# Design review of a minibinder against pyridoxamine 5'-phosphate oxidase

The target is pyridoxamine 5'-phosphate oxidase from Nocardioides.

Target sequence: MDSMGASSWTDGGLVELSTDECDRLLATQLVGRIAWNGPQGPTVLPVNFVLDDGEIWFRTTAHSSLAREVDDLPVSFQVDGIDEFTRSGWSVLVRGTAHLVYDATRIPRTWPGFETWPAGSHALHVVVDRREITGRRLLAS

Starting binder sequence: SVKDLKILSISEEPDGELQVLAKYRGKPLALWISPNSEIELIDIKGQSTEEELAEVRSIFEGIVKNERKKLSTFVGDAEAFQEFVEAKN

Backbone model:
């Protein structure tokens, strides 16, 4: 019996990340993917985001279907870092509930690099109240 | 009527456009007011009637046309803006 049976399958293997590792990796990224069930089926869009007190924040245009379709509904949020040369990398998935933020005093003010859609797009703010974070790392072979 | 309007925030975009977030009869709305006094009103959840949207637009149109520069002084102070809007209606 190999007490570290996972070690034999790690010769180019896929390992689960701890919550702490997922949090650290999430914090290194500026762009993620928000995923939800829309009326046309599952939908995924890239968004620029910031973290504030562990919550994911991003902006969307008020005219986009995202604003109407995700408010108070389950979403997934994903980031990754892939090295195509070594065929290694990692992925972090957050499951939670998205909320439009109507009280502007709650919006992170210390993040001037919080990117928005182009001027004139009339942005709304979305926070993802995470329920679960998981991640996996693909080791270089 | 203005009695049914609750202003939640007023903020300013980098280009000088104002964003007003509010509820009218409990339903969320967003209003953008350009520096040249143009208004765009968005029914955020699609729950408002055309009559309700017209009523909200009517509440703001005169204020925006006549007082646009003053509105910027309320940025960050939804309570003061609420009082001002009520006084003008």
């Amino acid at each position: 019996m190999d007490s570290m049976g996972a070690s034999s399958w790690t010769d180019g293997g896929l390992v689960e990340l701890s919550t702490d590792e997922c949090d650290r990796l999430l914090a290194t990224q500026l762009v993620g993917r928000i995923a939800w069930n829309g009326p046309q089926g599952p939908t995924v869009l890239p968004v620029n985001f910031v973290l504030d007190d562990g919550e994911i924040w991003f902006r969307t245009t008020a005219h986009s279907s995202l604003a109407r379709e995700v408010d108070d509904l389950p979403v997934s949020f994903q980031v990754d870092g892939i090295d195509e040369f070594t065929r290694s990398g990692w992925s972090v998935l957050v499951r939670g509930t998205a909320h439009l933020v109507y009280d502007a005093t709650r919006i992170p003010r210390t993040w001037p690099g919080f990117e928005t859609w182009p001027a004139g797009s009339h942005a709304l703010h979305v926070v993802v109240d995470r329920r679960e974070i998981t991640g996996r790392r693909l080791l270089a072979s | 009527s203005v009695k049914d309007l609750k202003i939640l925030s007023i903020s300013e975009e980098p280009d000088g456009e104002l964003q007003v977030l509010a509820k009218y009869r409990g339903k969320p709305l967003a209003l953008w007011i350009s520096p040249n006094s143009e208004i765009e009103l968005i029914d955020i959840k699609g729950q408002s009637t055309e009559e309700e949207l017209a009523e909200v637009r009517s509440i703001f149109e005169g204020i925006v046309k006549n007082e646009r520069k003053k509105l910027s002084t309320f940025v960050g102070d939804a309570e003061a803006f609420q009082e001002f809007v009520e006084a003008k209606n």

Every structure described here, and every gain, loss or unchanged result, is a computational estimate rather than a measurement.

1. The predicted outcome of E40N for engagement of the target is essentially no change. Glu40, on the binder's fourth strand, hydrogen-bonds to target His63 and His122 and rests against His122. The shorter, neutral Asn keeps both interactions with His122 but gives up His63, which suggests that this bond is dispensable in the starting design. That design remains the running best.

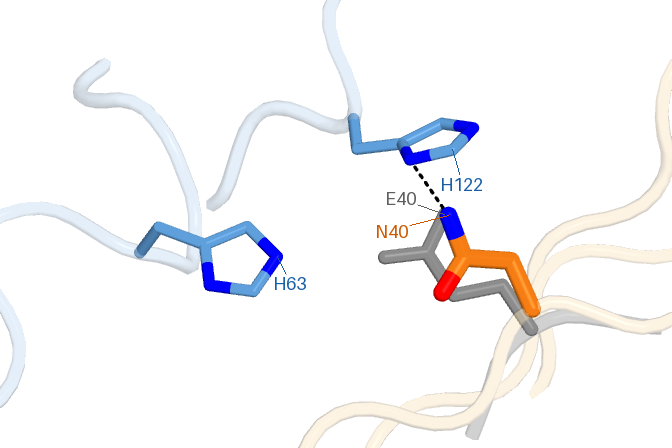
E40N beside target His63 and His122, with the old side chain in gray, the new one in orange and target residues in blue. Dashes in these pictures mark polar contacts in a single prediction; a bond that most other predictions lack is treated as absent in the text.

2. Predicted binding after W32Y+I42V improves. On the binder's third strand, Trp32 lies against target Ala62, His122 and Leu124, while the smaller Tyr keeps the first two. On the fourth strand, Val42 touches target Ala62 just as Ile did. Binder Leu21 now reaches target Leu124, and binder Glu40 lets go of His122. Two smaller side chains may let the sheet settle more comfortably on the target, though their contributions cannot be separated. This candidate becomes the running best.

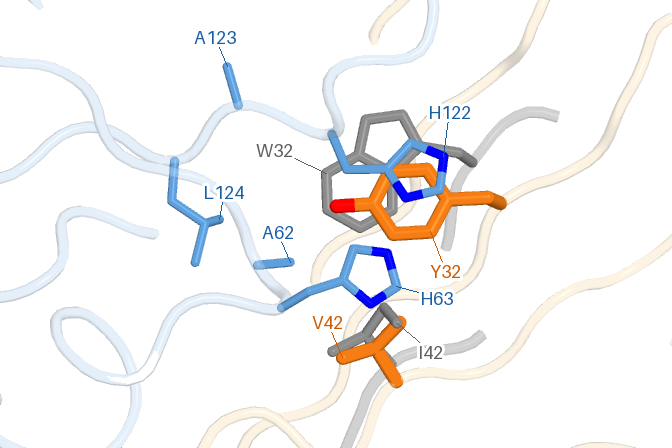
W32Y+I42V with target Ala62, His63, His122, Ala123 and Leu124.

3. Y32E is evaluated, and the predicted verdict is a loss. The Tyr ring covers target Ala62 and His122, whereas Glu leaves both to touch and hydrogen-bond with target His63. Binder Ile44 picks up Ala62, but binder Ser9 loses its hydrogen bond to the backbone of target Tyr102. A new polar contact seems poor compensation for a ring that spans two target residues. Tyr32 stays.

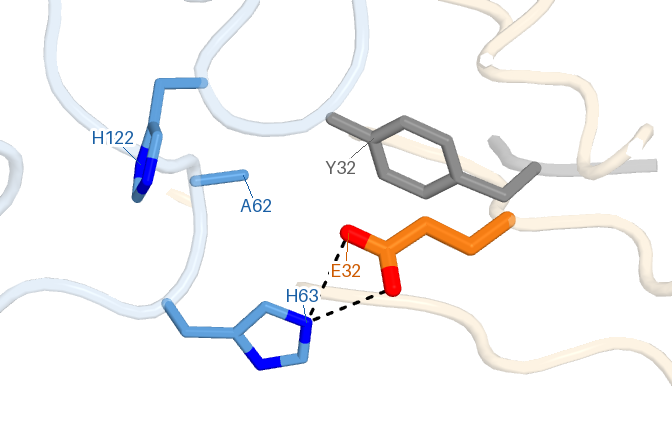
Y32E with target Ala62, His63 and His122.

4. The computed outcome of E40D is weaker engagement of the target. In the running best, binder Glu40 hydrogen-bonds to target His63. Asp keeps the charge but is one carbon shorter, and only grazes His63 and His122. A new contact between binder Pro14 and target Ala119 does not make up the difference. The similarly short Asn was tolerated in the starting design, where it still bonded to His122, so the cost may come from holding neither histidine. Glu40 is retained.

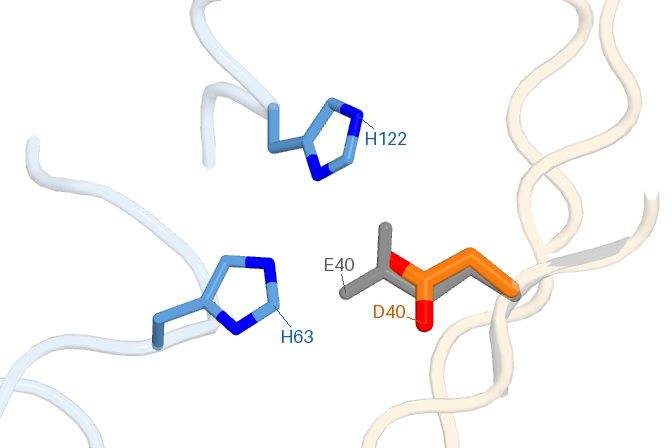
E40D with target His63 and His122.

5. Modelled binding after I44V+K45M deteriorates sharply. Both positions lie in the binder loop after the fourth strand. Ile44 rests on target Leu124, which the shorter Val hardly reaches. Lys45 forms a salt bridge with target Asp71, which the uncharged Met cannot do, and Met lies against target Arg68 instead. The loop thus loses a hydrophobic contact and a charge pair together, and either could account for the drop. Neither edit is kept.

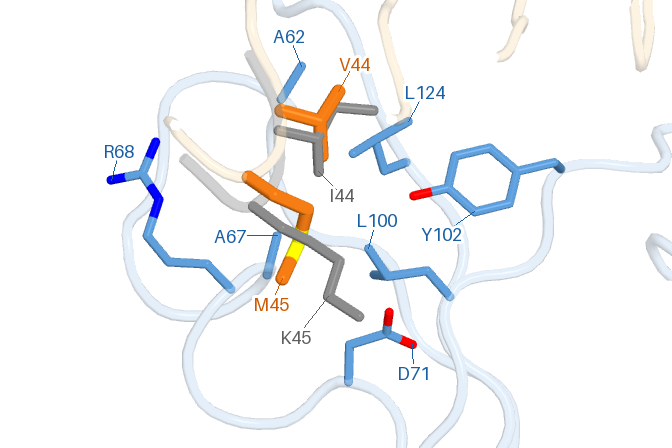
I44V+K45M with target residues including Arg68, Asp71 and Leu124.

6. For E17S+Q19E, the computed verdict is a large loss. On the binder's second strand, Glu17 hydrogen-bonds to target His122 and Gln19 to the backbone of target Ala123. Ser17 finds no stable partner, and Glu19 merely brushes those residues. Ser is probably too short, while Glu lacks the amide group that lets Gln donate a hydrogen bond. Binder Glu13 takes up His122, but binder Leu21 comes away from target Leu124. The running best is unchanged.

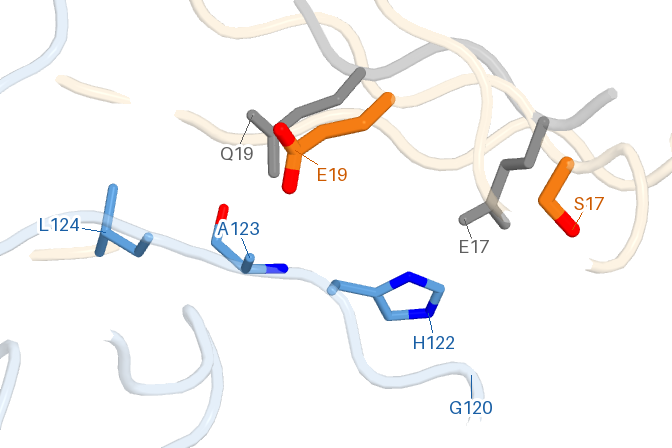
E17S+Q19E with target Gly120, His122, Ala123 and Leu124.

7. The expected outcome of E13Q+P28L for target engagement is a loss. Glu13, on the binder's first strand, only skims target Gly120 and Ala123, and Gln makes no lasting contact. On the third strand, Leu28 touches target Tyr102 as Pro did, while binder Ile44 gains a contact with target Ala67. These small shifts do not explain the result, although removing a charge or a backbone-restraining proline could matter. Both edits are dropped.

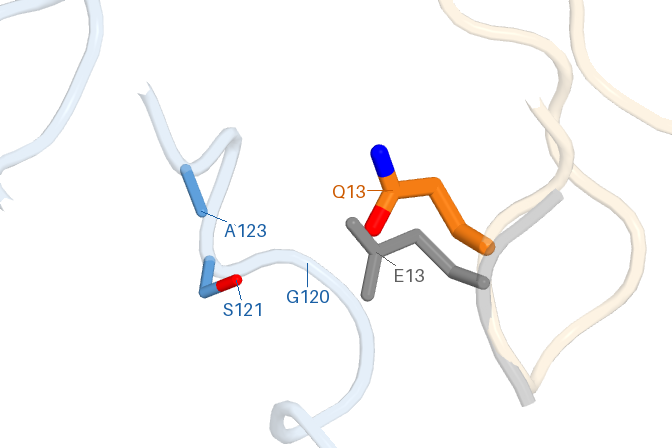
E13Q with target Gly120, Ser121 and Ala123.

8. Predicted binding after S9M+Y32S falls steeply, and the candidate has no reliably modelled position on the target. In the running best, Ser9 on the first strand hydrogen-bonds to the backbone of target Tyr102, and Tyr32 covers target Ala62 and His122. The edits replace a small polar side chain with a long hydrophobic one and remove an aromatic ring. Either is a plausible cause, but there are no dependable new contacts to examine. The running best stands.

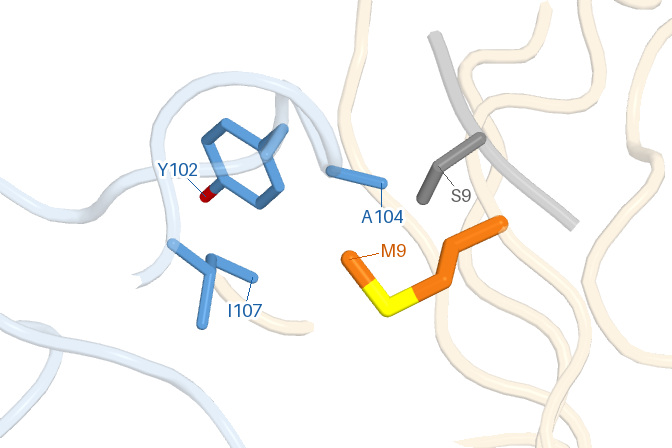
S9M with target Tyr102, Ala104 and Ile107.

9. Y32F+E40N is assessed, and the predicted verdict is a heavy loss, with no trustworthy bound arrangement. Phe keeps the ring that lies on target Ala62 and His122 but lacks the hydroxyl, and Asn replaces the Glu that bonds to target His63. E40N was neutral alone, but in a design with Trp32 and Ile42, so the loss cannot be assigned to Phe. Conservative edits at neighboring sites may be less tolerable together than they look separately. Neither is carried forward.

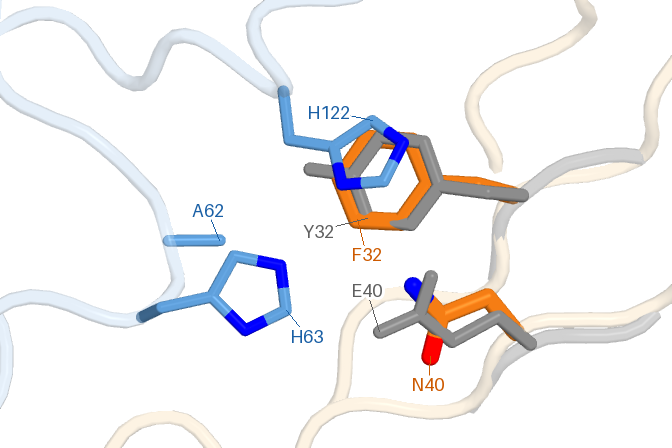
Y32F+E40N with target Ala62, His63 and His122.

10. The modelled outcome of L21F+I44K is much poorer engagement, and the binder's placement becomes uncertain. Leu21, on the second strand, touches target Tyr102 and Leu124, and loop residue Ile44 also rests on Leu124. The candidate brings both a bulky ring and a positive charge to this hydrophobic patch. Crowding and burial of the charge are both possible explanations. Leu21 and Ile44 remain.

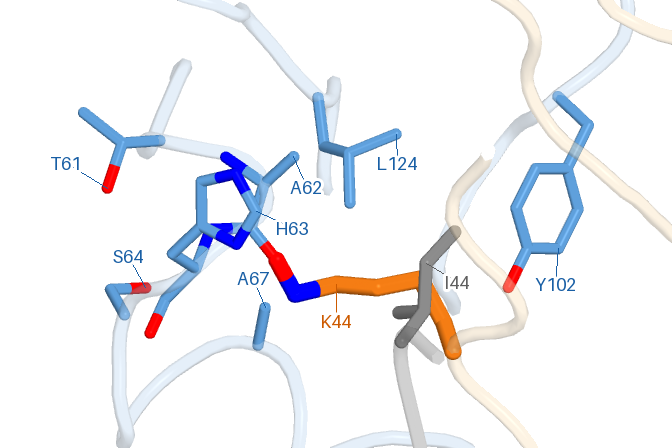
I44K with target residues including Ala62, Ala67, Tyr102 and Leu124.

11. Computed binding after Y32N deteriorates. Asn keeps the contact with target His122 but loses Ala62. Binder Glu17 and Gln19 close in on His122 and binder Ile44 meets Ala62, yet these additions do not rescue the candidate. Together with Y32E, this suggests that the site prefers a broad ring spanning both target residues to a smaller polar group. Tyr32 is kept.

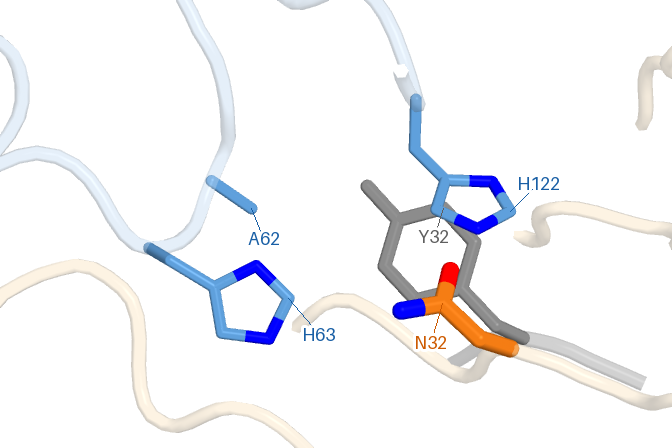
Y32N with target Ala62, His63 and His122.

12. For L8M, the predicted verdict is a gain. Leu and Met at this first-strand position both lie against target Tyr102, and with Met present, binder Lys23 also reaches that ring. The flexible, unbranched Met may fit the aromatic surface better and leave room for its neighbor. As a lone edit it can take the credit, and the candidate becomes the running best.

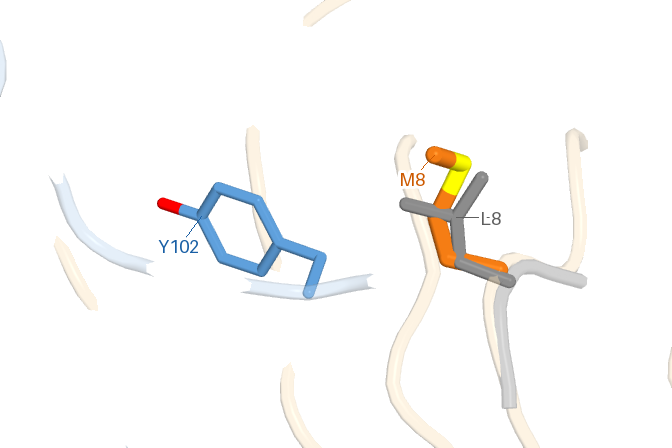
L8M with target Tyr102.

13. The predicted outcome of L21M+A30L for engagement is a large loss, leaving no dependable model of the complex. Binder Leu21 spans target Tyr102 and Leu124, while Ala30 on the third strand only just meets target Ala62. Met changes the shape of a central hydrophobic contact, and Leu adds bulk where there may be little room. The pair does not show which matters more, and both are discarded.

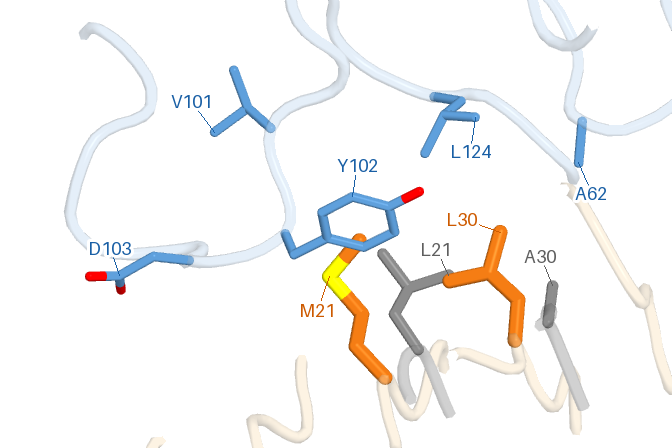
L21M+A30L with target residues including Ala62, Tyr102 and Leu124.

14. Expected binding after I44A deteriorates greatly. Ala is too short to keep the loop's hold on target Leu124. Binder Leu21 also loses Leu124, and binder Ser9 and Lys23 lose target Tyr102. New hydrogen bonds, from binder Tyr32 to the backbone of target His122 and Ala123 and from binder Glu40 to target His63, do not compensate. This single edit suggests that the bulk of Ile44 helps seat the whole sheet, consistent with the paired losses involving Val and Lys. Ile44 stays.

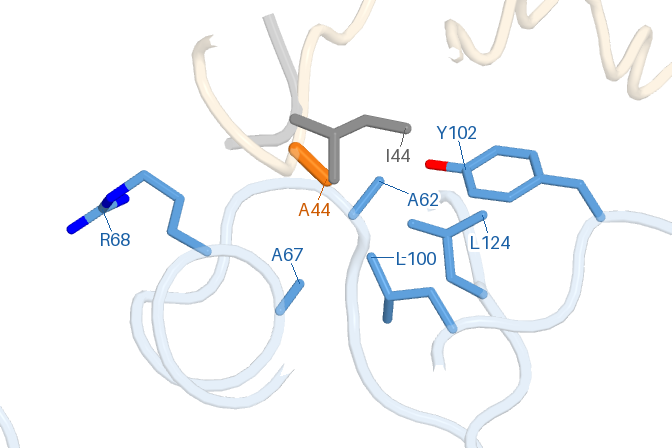
I44A with target residues including Ala62, Arg68, Tyr102 and Leu124.

15. E13D+K23F is evaluated, and the computed verdict is a gain. Where Glu13 only brushes the target from Gly120 to Ala123, the shorter Asp nestles against target Trp117 and Ala119 and hydrogen-bonds to the backbone of Gly120. Binder Ser11 also gains a contact with Trp117. On the second strand, Phe23 keeps the contact that Lys made with target Tyr102, now ring against ring. Both a closer fit to the target loop and better aromatic packing could contribute. Both edits enter the running best.

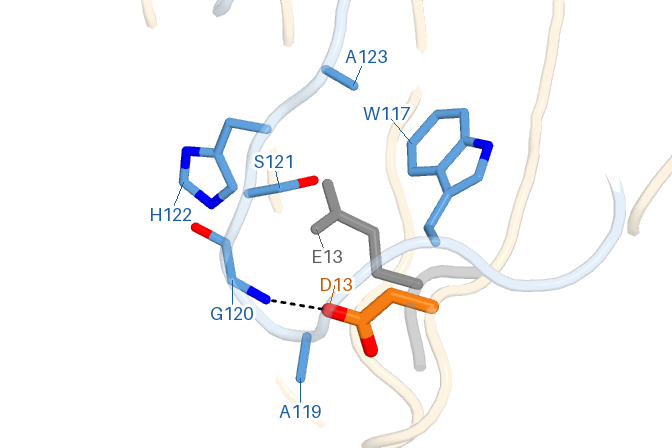
E13D with target residues including Trp117, Ala119 and Gly120.

16. The modelled outcome of E17Q+D43K is a severe loss of engagement, with no credible bound position. Binder Glu17 hydrogen-bonds to target His122, and Gln keeps its length but removes its charge. Asp43, on the fourth strand, sits at the edge of contact with target Arg68, where Lys could introduce repulsion. Both edits make the binder more positive, but their separate effects are unknown. The running best does not change.

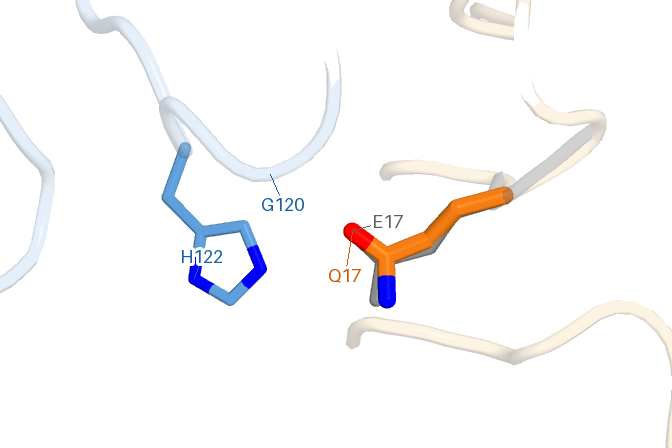
E17Q, overlaid on the pose of the running best, with target Gly120 and His122.

The best design overall is candidate 15, which carries L8M+E13D+K23F+W32Y+I42V. It is predicted to bind far better than the starting design, and its interface is modelled with confidence.

Final binder sequence: SVKDLKIMSISEDPDGELQVLAFYRGKPLALYISPNSEIELVDIKGQSTEEELAEVRSIFEGIVKNERKKLSTFVGDAEAFQEFVEAKN

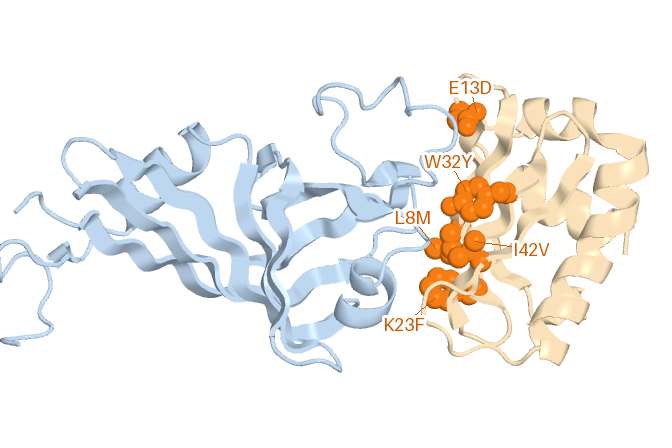
The whole final complex, with the target in pale blue, the binder in pale orange and side chains that differ from the start as orange spheres.

The predictions favor a binder sheet that covers target Tyr102 and Leu124 with hydrophobic side chains. Binder Met8, Leu21, Phe23 and Pro28 gather around Tyr102, while Leu21 and Ile44 hold Leu124. Single edits support Met over Leu at position 8 and a substantial side chain such as Ile at 44. Beside this patch, target Ala62 and His122 favor Tyr at binder position 32, with Val42 also meeting Ala62.

Around these contacts, the favored design uses polar groups of suitable reach. Binder Ser9, Asp13 and Gln19 bond to the target backbone at Tyr102, Gly120 and Ala123, respectively. Binder Glu17 bonds to target His122, and binder Lys45 pairs with target Asp71. Binder Ser11, Asp13, Pro14, Asp15 and Gln19 fit against the target loop from Trp117 to Gly120.

The clearest things to avoid, according to the predictions, are Ala at binder position 44, Glu or Asn at 32, and Asp at 40. Replacing Ser9, Glu17, Gln19, Leu21, Pro28 or Lys45, enlarging Ala30 and reversing the charge of Asp43 also call for caution, though that evidence comes only from paired edits. Extra hydrogen bonds are not expected to repay the loss of close hydrophobic packing on this target.